# Nanobody substitutions against a rhodanese domain-containing protein

The target, a rhodanese domain-containing protein from an unclassified Chloroflexota bacterium (possibly one domain of it): MSEEPFIELEPEEAATMLDEGRLTVIDVRQPYEYTSGHIEDATLVPIEGLYSFARSLAEQNLAKDAPIMFVCAVGQRSAAAAEVAAIAGFTSVYNLAGGMSNWTYTGLPVVRGN

The starting nanobody: QVQLVESGGGSVQAGGSLRLSCAASGYTSSLKWMGWFRQAPGKEREGVAALFAGSGSTYYADSVKGRFTVSLDNAKNTVYLQMNSLKPEDTALYYCAARDLLRGRALDPGKYSYWGQGTQVTVSA

The two are predicted to dock like this:
């Protein structure tokens, strides 16, 4: 039996944590996806390879106990990012369930541009 | 902390148009959502239109889609509701509202913390 090294968040759960100031958002999509619509204040860190992503994540200088949510279009790329983060020692790791597709379907807003 | 002042209400015949204004003052930079609500006599207050301040994305009640447009003038901190093709059932007291929370449905009046005093819209047949 394996336990996932991260917790799936439904969009409204994520919004609650953002309202409480308890969540850092890392968008792992490509720049064109991010600029077309992303969660307000999300940081873009594209995942193109797991090794390069681990380095890019380390460069963010986030505390290992900081609550971090990874986001992609439908939740698959960001689940891989979340696993990398957990292996790197982050202890409060989240994945947005269903990604930006589910976020917008739920009626939560996006911002555009950089 | 946030004050909202509506204007632009009045009487109009069916098919006509009105533009409501809501001037916001105070700590407006913390606001996530601004919206318009209405209450007809004997009815519950209902959401009409809302706007996410970060992107200008808009949300509408089904009963007003295609007829009403909500917009924001950031320079004036003023939210507008352009109401076209008005119907007698649009008659109501219209309220501007705002909130500083992301969560919850855009048109849920229970999620809004700041309210104006309301402006009357009356649409005659």
């Amino acid at each position: 039996m394996s336990e996932e090294p991260f917790i799936e968040l439904e969009p409204e759960e994520a919004a609650t944590m953002l309202d409480e100031g308890r969540l850092t958002v890392i968008d792992v999509r490509q720049p064109y996806e991010y600029t077309s619509g992303h969660i307000e204040d999300a940081t873009l860190v594209p995942i193109e390879g797991l090794y390069s992503f681990a380095r890019s994540l380390a460069e963010q200088n986030l505390a290992k106990d900081a609550p971090i949510m990874f986001v992609c279009a439908v939740g698959q790329r960001s689940a891989a990012a979340a696993e990398v983060a957990a292996i790197a020692g982050f202890t409060s790791v989240y994945n947005l369930a269903g990604g930006m597709s589910n976020w917008t379907y739920t009626g939560l807003p996006v911002v555009r541009g950089n | 902390q946030v004050q909202l002042v509506e204007s632009g209400g009045g009487s109009v015949q069916a098919g006509g148009s009105l533009r409501l204004s809501c001037a916001a003052s105070g700590y407006t930079s913390s606001l996530k959502w601004m919206g318009w609500f209405r209450q007809a006599p004997g009815k519950e207050r209902e959401g009409v239109a809302a706007l996410f301040a970060g992107s200008g994305s808009t949300y509408y009640a089904d009963s007003v889609k295609g007829r009403f447009t909500v917009s924001l003038d950031n320079a004036k901190n003023t939210v507008y509701l352009q109401m076209n093709s008005l119907k007698p059932e649009d008659t109501a007291l219209y309220y501007c509202a705002a909130r500083d929370l992301l969560r919850g449905r855009a048109l849920d009046p229970g999620k809004y913390s700041y309210w104006g005093q309301g402006t009357q819209v009356t649409v005659s047949a």

The site comprised target helix residues E12, A15, T16, L18, D19, W103 and T106, and two loop segments, E40–D41 and G107–V111. The nanobody's CDR3 lay against the helical part, W33 of CDR1 and F52 of CDR2 rested on target P109, and binder K32 formed a salt bridge with target E40. Numbering is sequential along each chain, without an antibody scheme.

All structures and changes in binding described here were predicted, and none was measured. Each step was compared with the template, the best design up to that point.

## CDR3 and the helical face

In step 1, R103→K in CDR3 was predicted to weaken binding. The arginine had lain against target A15, T16 and D19, holding D19 by a salt bridge and a backbone hydrogen bond. The variant could not be placed reliably. Since lysine keeps the charge, arginine's reach or flat guanidinium group may have mattered.

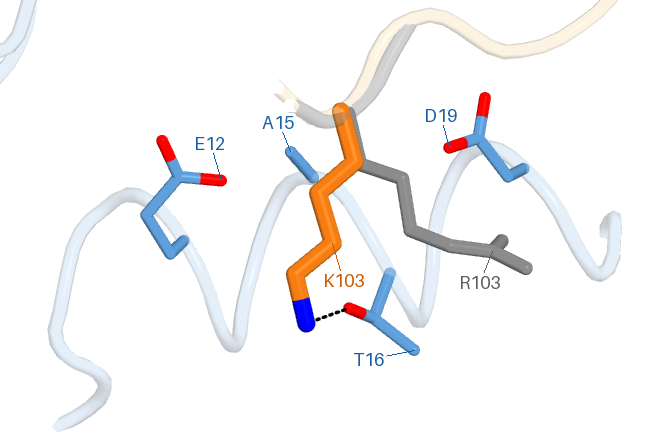
R103→K beside target E12, A15, T16 and D19, with the old side chain gray, the new one orange and target residues blue. Throughout, dashed lines are the polar contacts of just the one model drawn; the text goes by what most predictions agree on, which may be fewer bonds.

Step 2 combined F52→H + G104→H, and the modelled interface deteriorated. F52 had covered target P109, while the backbone of G104 in CDR3 had hydrogen-bonded to target E12. No dependable complex emerged to show whether the more polar ring or the added bulk was responsible.

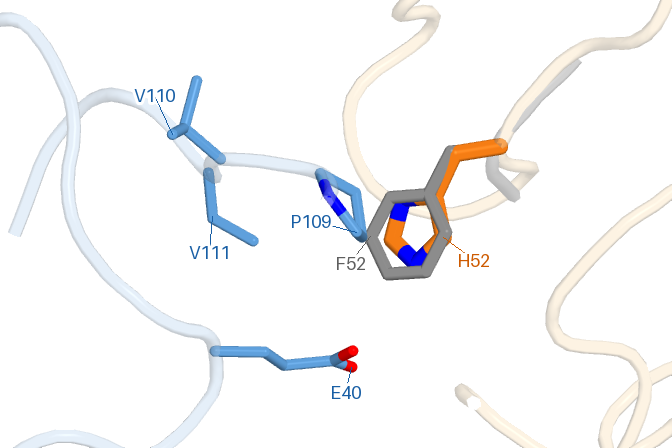
F52→H with target E40, P109, V110 and V111.

L102→Y, in step 3, scored below the template. This CDR3 leucine had nestled among target A15, L18, W103 and P109, its backbone bonded to D19. The variant's position was uncertain, and a long, rigid phenol plausibly fitted this hydrophobic pocket poorly.

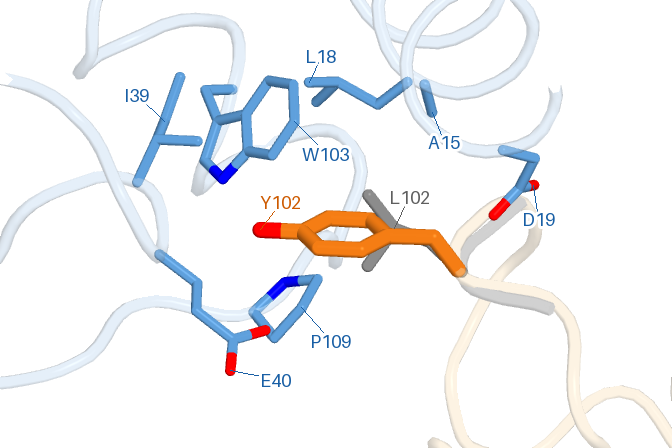
L102→Y among target A15, L18, D19, W103 and P109.

Step 4 made G104→Q alone, which was predicted to weaken binding. No trustworthy arrangement replaced the one in which glycine bonded to target E12. The loop may have needed glycine's backbone freedom or lacked room for a side chain.

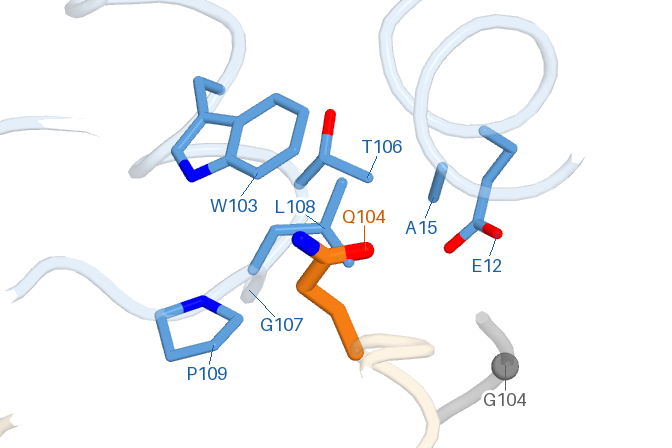
G104→Q, laid onto the earlier design's pose, near target E12, A15 and W103.

## CDR2 and the target loops

With S57→N in step 5, the modelled interface deteriorated. The serine had only grazed target V110 and R112, yet the variant lacked a well-defined binding mode. Such marginal contacts did not explain the loss.

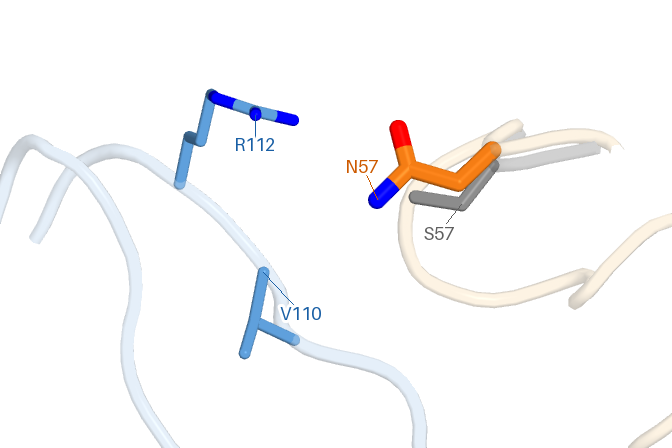
S57→N, laid onto the earlier design's pose, beside target V110 and R112.

Step 6, G54→R, was predicted to strengthen binding. Glycine had scarcely reached target E40 and V111, whereas arginine lay against both and formed salt bridges with E40 and D41. A long, positively charged side chain appeared well matched to this acidic loop. The variant became the template.

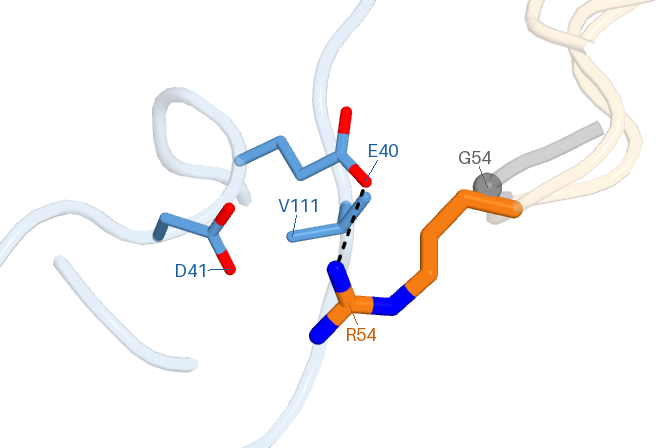
G54→R with target E40, D41 and V111.

## The P109 loop and the D19 helix

In step 7, S57→Q + L101→Y scored far above the template, and both were carried forward. Glutamine turned a glancing contact with target V110 into a hydrogen bond to its backbone, perhaps because it reaches farther than serine or asparagine. In CDR3, tyrosine rested on target D19 as leucine had. The gain could not be apportioned between them.

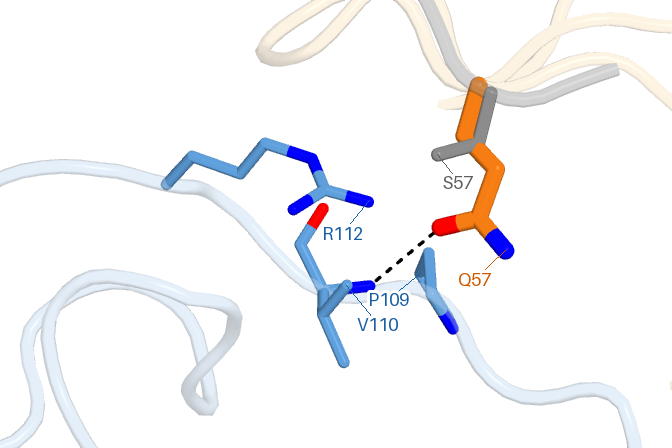
S57→Q beside target P109, V110 and R112.

The modelled interface deteriorated sharply with Y59→K + R103→Y in step 8. In the template, Y59 of CDR2 lay on target G107 and hydrogen-bonded to its backbone, while R103 made its salt bridge with target D19. The variant had no reliable placement, and losing either interaction could have contributed.

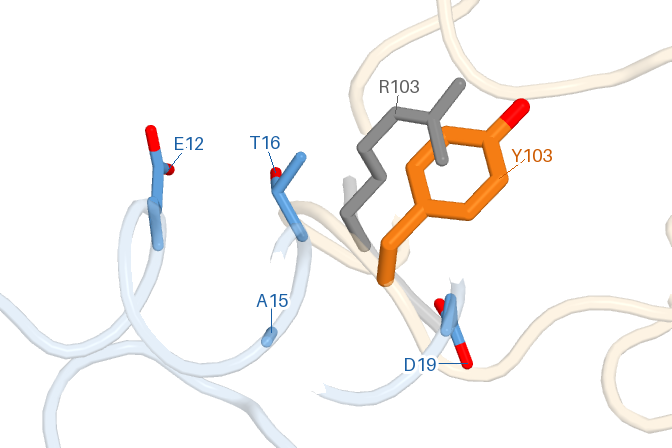
R103→Y with target E12, A15, T16 and D19.

Step 9, Y59→N + L102→T, scored far below the template. Asparagine merely brushed target G107. Threonine kept target P109 and the backbone bond to D19, and added another hydrogen bond to D19, but lost A15, L18 and W103. Binder Q57 gained packing on P109, and R103 on D19. These additions apparently could not offset what the two smaller residues gave up.

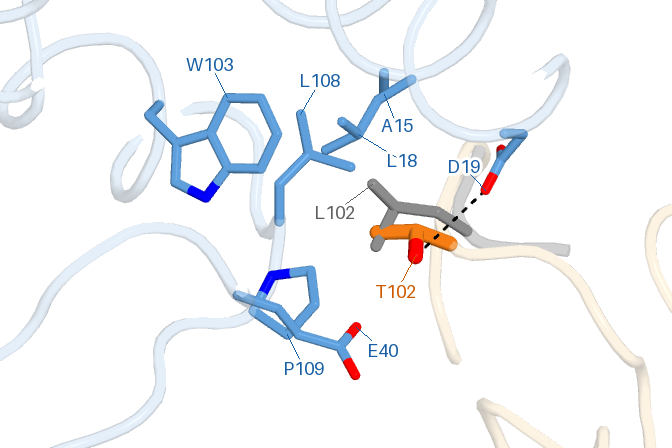
L102→T among target A15, L18, D19, W103 and P109.

Y101→F + L102→W, in step 10, was predicted to weaken binding greatly. The model could not settle where the variant bound, leaving both the ring's contact with target D19 and the pocket contacts unresolved. Given step 3, an oversized aromatic at binder position 102 was the likelier cause.

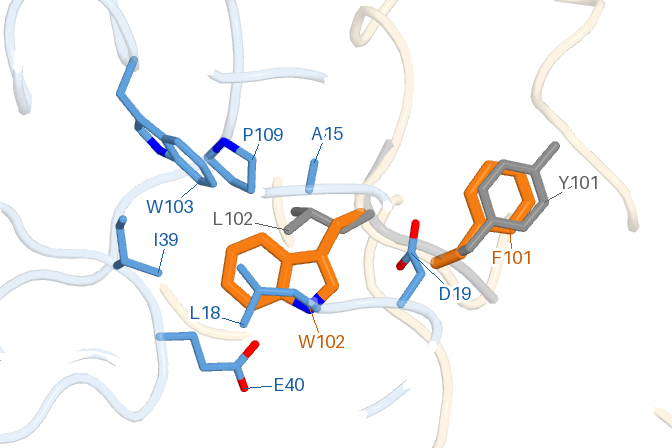
Y101→F + L102→W with target A15, L18, D19, W103 and P109.

In step 11, W33→F + Y101→F improved the modelled interface and gave the next template. F33 still rested on target P109 and F101 on target D19, so neither the indole nor the hydroxyl was needed for those contacts. Binder Q57 now also lay against P109, possibly using space freed by the smaller ring at 33, although neither substitution was tested alone.

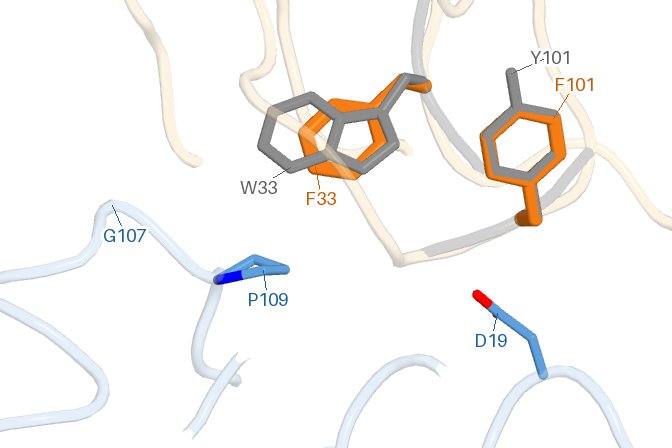
W33→F + Y101→F with target D19, G107 and P109.

Step 12 introduced Q57→I + R103→L and scored far below this template. Q57 had engaged target P109 and the V110 backbone. R103 had contacted target A15 and T16 and kept its backbone bond to D19, though the salt bridge was now absent. The variant's placement was unclear, and neither new side chain could form hydrogen bonds, a possible liability.

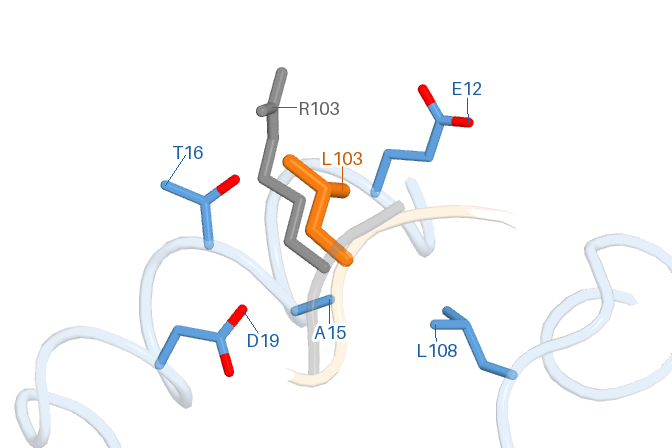
R103→L near target E12, A15, T16, D19 and L108.

For F52→W + S55→N in CDR2, step 13 predicted much weaker binding. Tryptophan extended from target P109 to E40, V110 and V111, and binder L102 gained target L108. Asparagine kept serine's bond to the V110 backbone but lost its packing on V111. Binder R54 also lost V111 and its salt bridge with D41, suggesting that the bulkier pair crowded a useful neighbour.

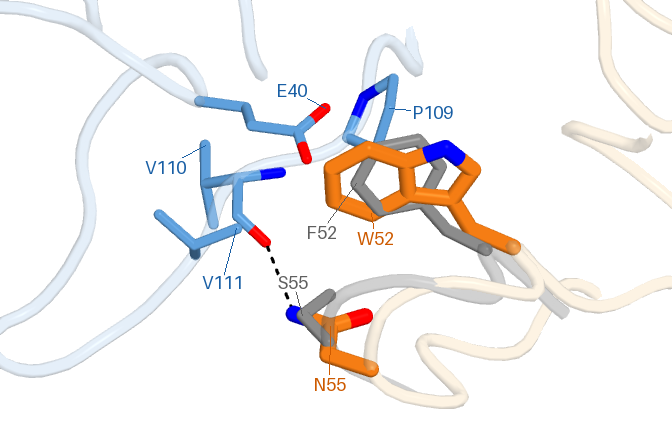
F52→W + S55→N with target E40, P109, V110 and V111.

The modelled interface deteriorated markedly in step 14, with F52→V + R103→W. No credible complex was obtained. Valine may have covered target P109 less well than phenylalanine, and tryptophan may have been awkward beside target A15 and T16, but their effects were inseparable.

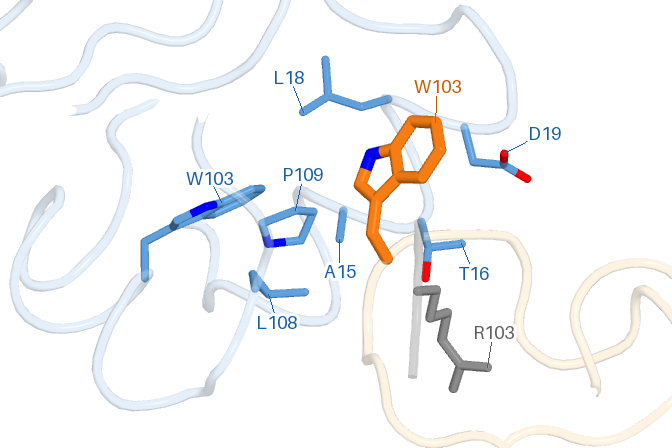
R103→W beside target A15, T16, L18 and D19.

Step 15, L102→Q + R103→S, scored below the template. Glutamine retained target W103 and P109 but lost A15 and L18. Serine kept A15, lost T16 and added a hydrogen bond to D19. Both backbone bonds to D19 survived, but binder Q57 and Y59 no longer packed on P109 and G107, respectively. As in step 9, extra polar bonding seemed a poor exchange for packing.

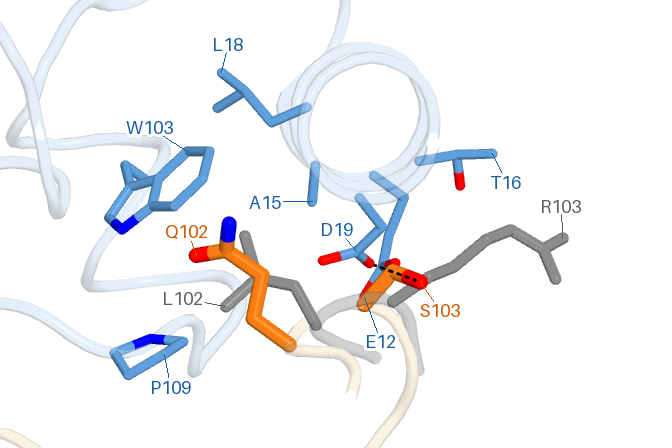
L102→Q + R103→S with target A15, T16, L18, D19, W103 and P109.

## Binder position 59 and target G107

In step 16, Y59→K + R103→L was predicted to weaken binding severely. The template's contacts with target G107 and with A15, T16 and D19 could not be followed, since the variant's position was uncertain. Each substitution had already appeared in an unfavourable pair, but neither had been isolated.

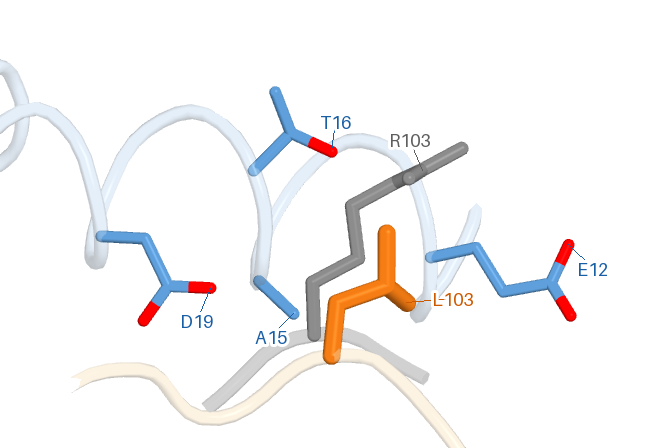
R103→L with target E12, A15, T16 and D19.

Step 17 made Y59→V alone and scored far below the template. Valine made no persistent target contact, giving up both the packing and the hydrogen bond at G107, while binder R54 lost its packing on target V111. Tyrosine's ring and hydroxyl thus appeared to anchor this edge, consistent with the losses in variants carrying lysine or asparagine here.

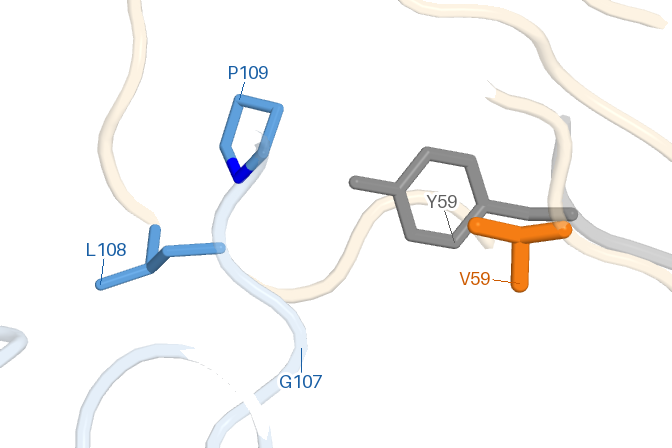
Y59→V beside target G107, L108 and P109.

## The interface as a whole

The best design was that of step 11, which differed from the start by W33→F + G54→R + S57→Q + L101→F. It scored far above the starting nanobody, and its interface was predicted with confidence.

Its sequence: QVQLVESGGGSVQAGGSLRLSCAASGYTSSLKFMGWFRQAPGKEREGVAALFARSGQTYYADSVKGRFTVSLDNAKNTVYLQMNSLKPEDTALYYCAARDFLRGRALDPGKYSYWGQGTQVTVSA

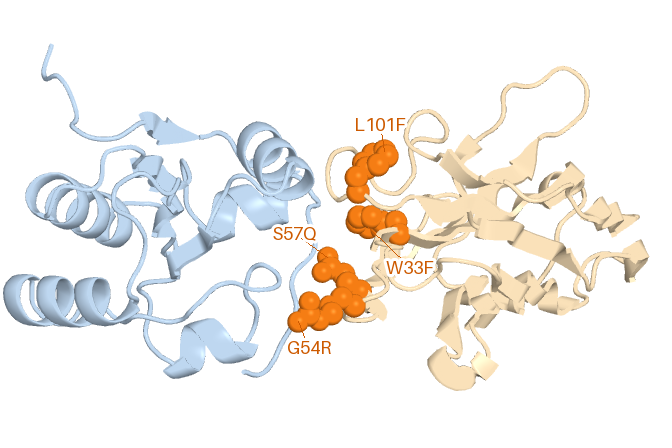
The whole final complex, with the target pale blue, the binder pale orange and side chains that differ from the start as orange spheres.

On the helical face, the predictions favoured leucine at binder position 102, filling the pocket of target A15, L18, W103 and P109. Beside it they favoured R103 along A15 and T16, and G104 for the backbone bond to E12. The best design also laid an aromatic ring, F101, on target D19.

Along the target loops, they favoured positive charge facing E40 and D41, supplied by binder R54 alongside the untested K32. Target P109 was covered by binder F33 and F52, and the exposed target backbone was met by hydrogen-bonding side chains, S55 and Q57 at V110 and Y59 at G107.

The predictions argued against large aromatics or polar residues at binder position 102, replacing R103 even with lysine, adding a side chain at 104, asparagine at 57, and giving up tyrosine at 59. On the evidence of paired substitutions only, they also discouraged changing F52 or adding bulk around R54.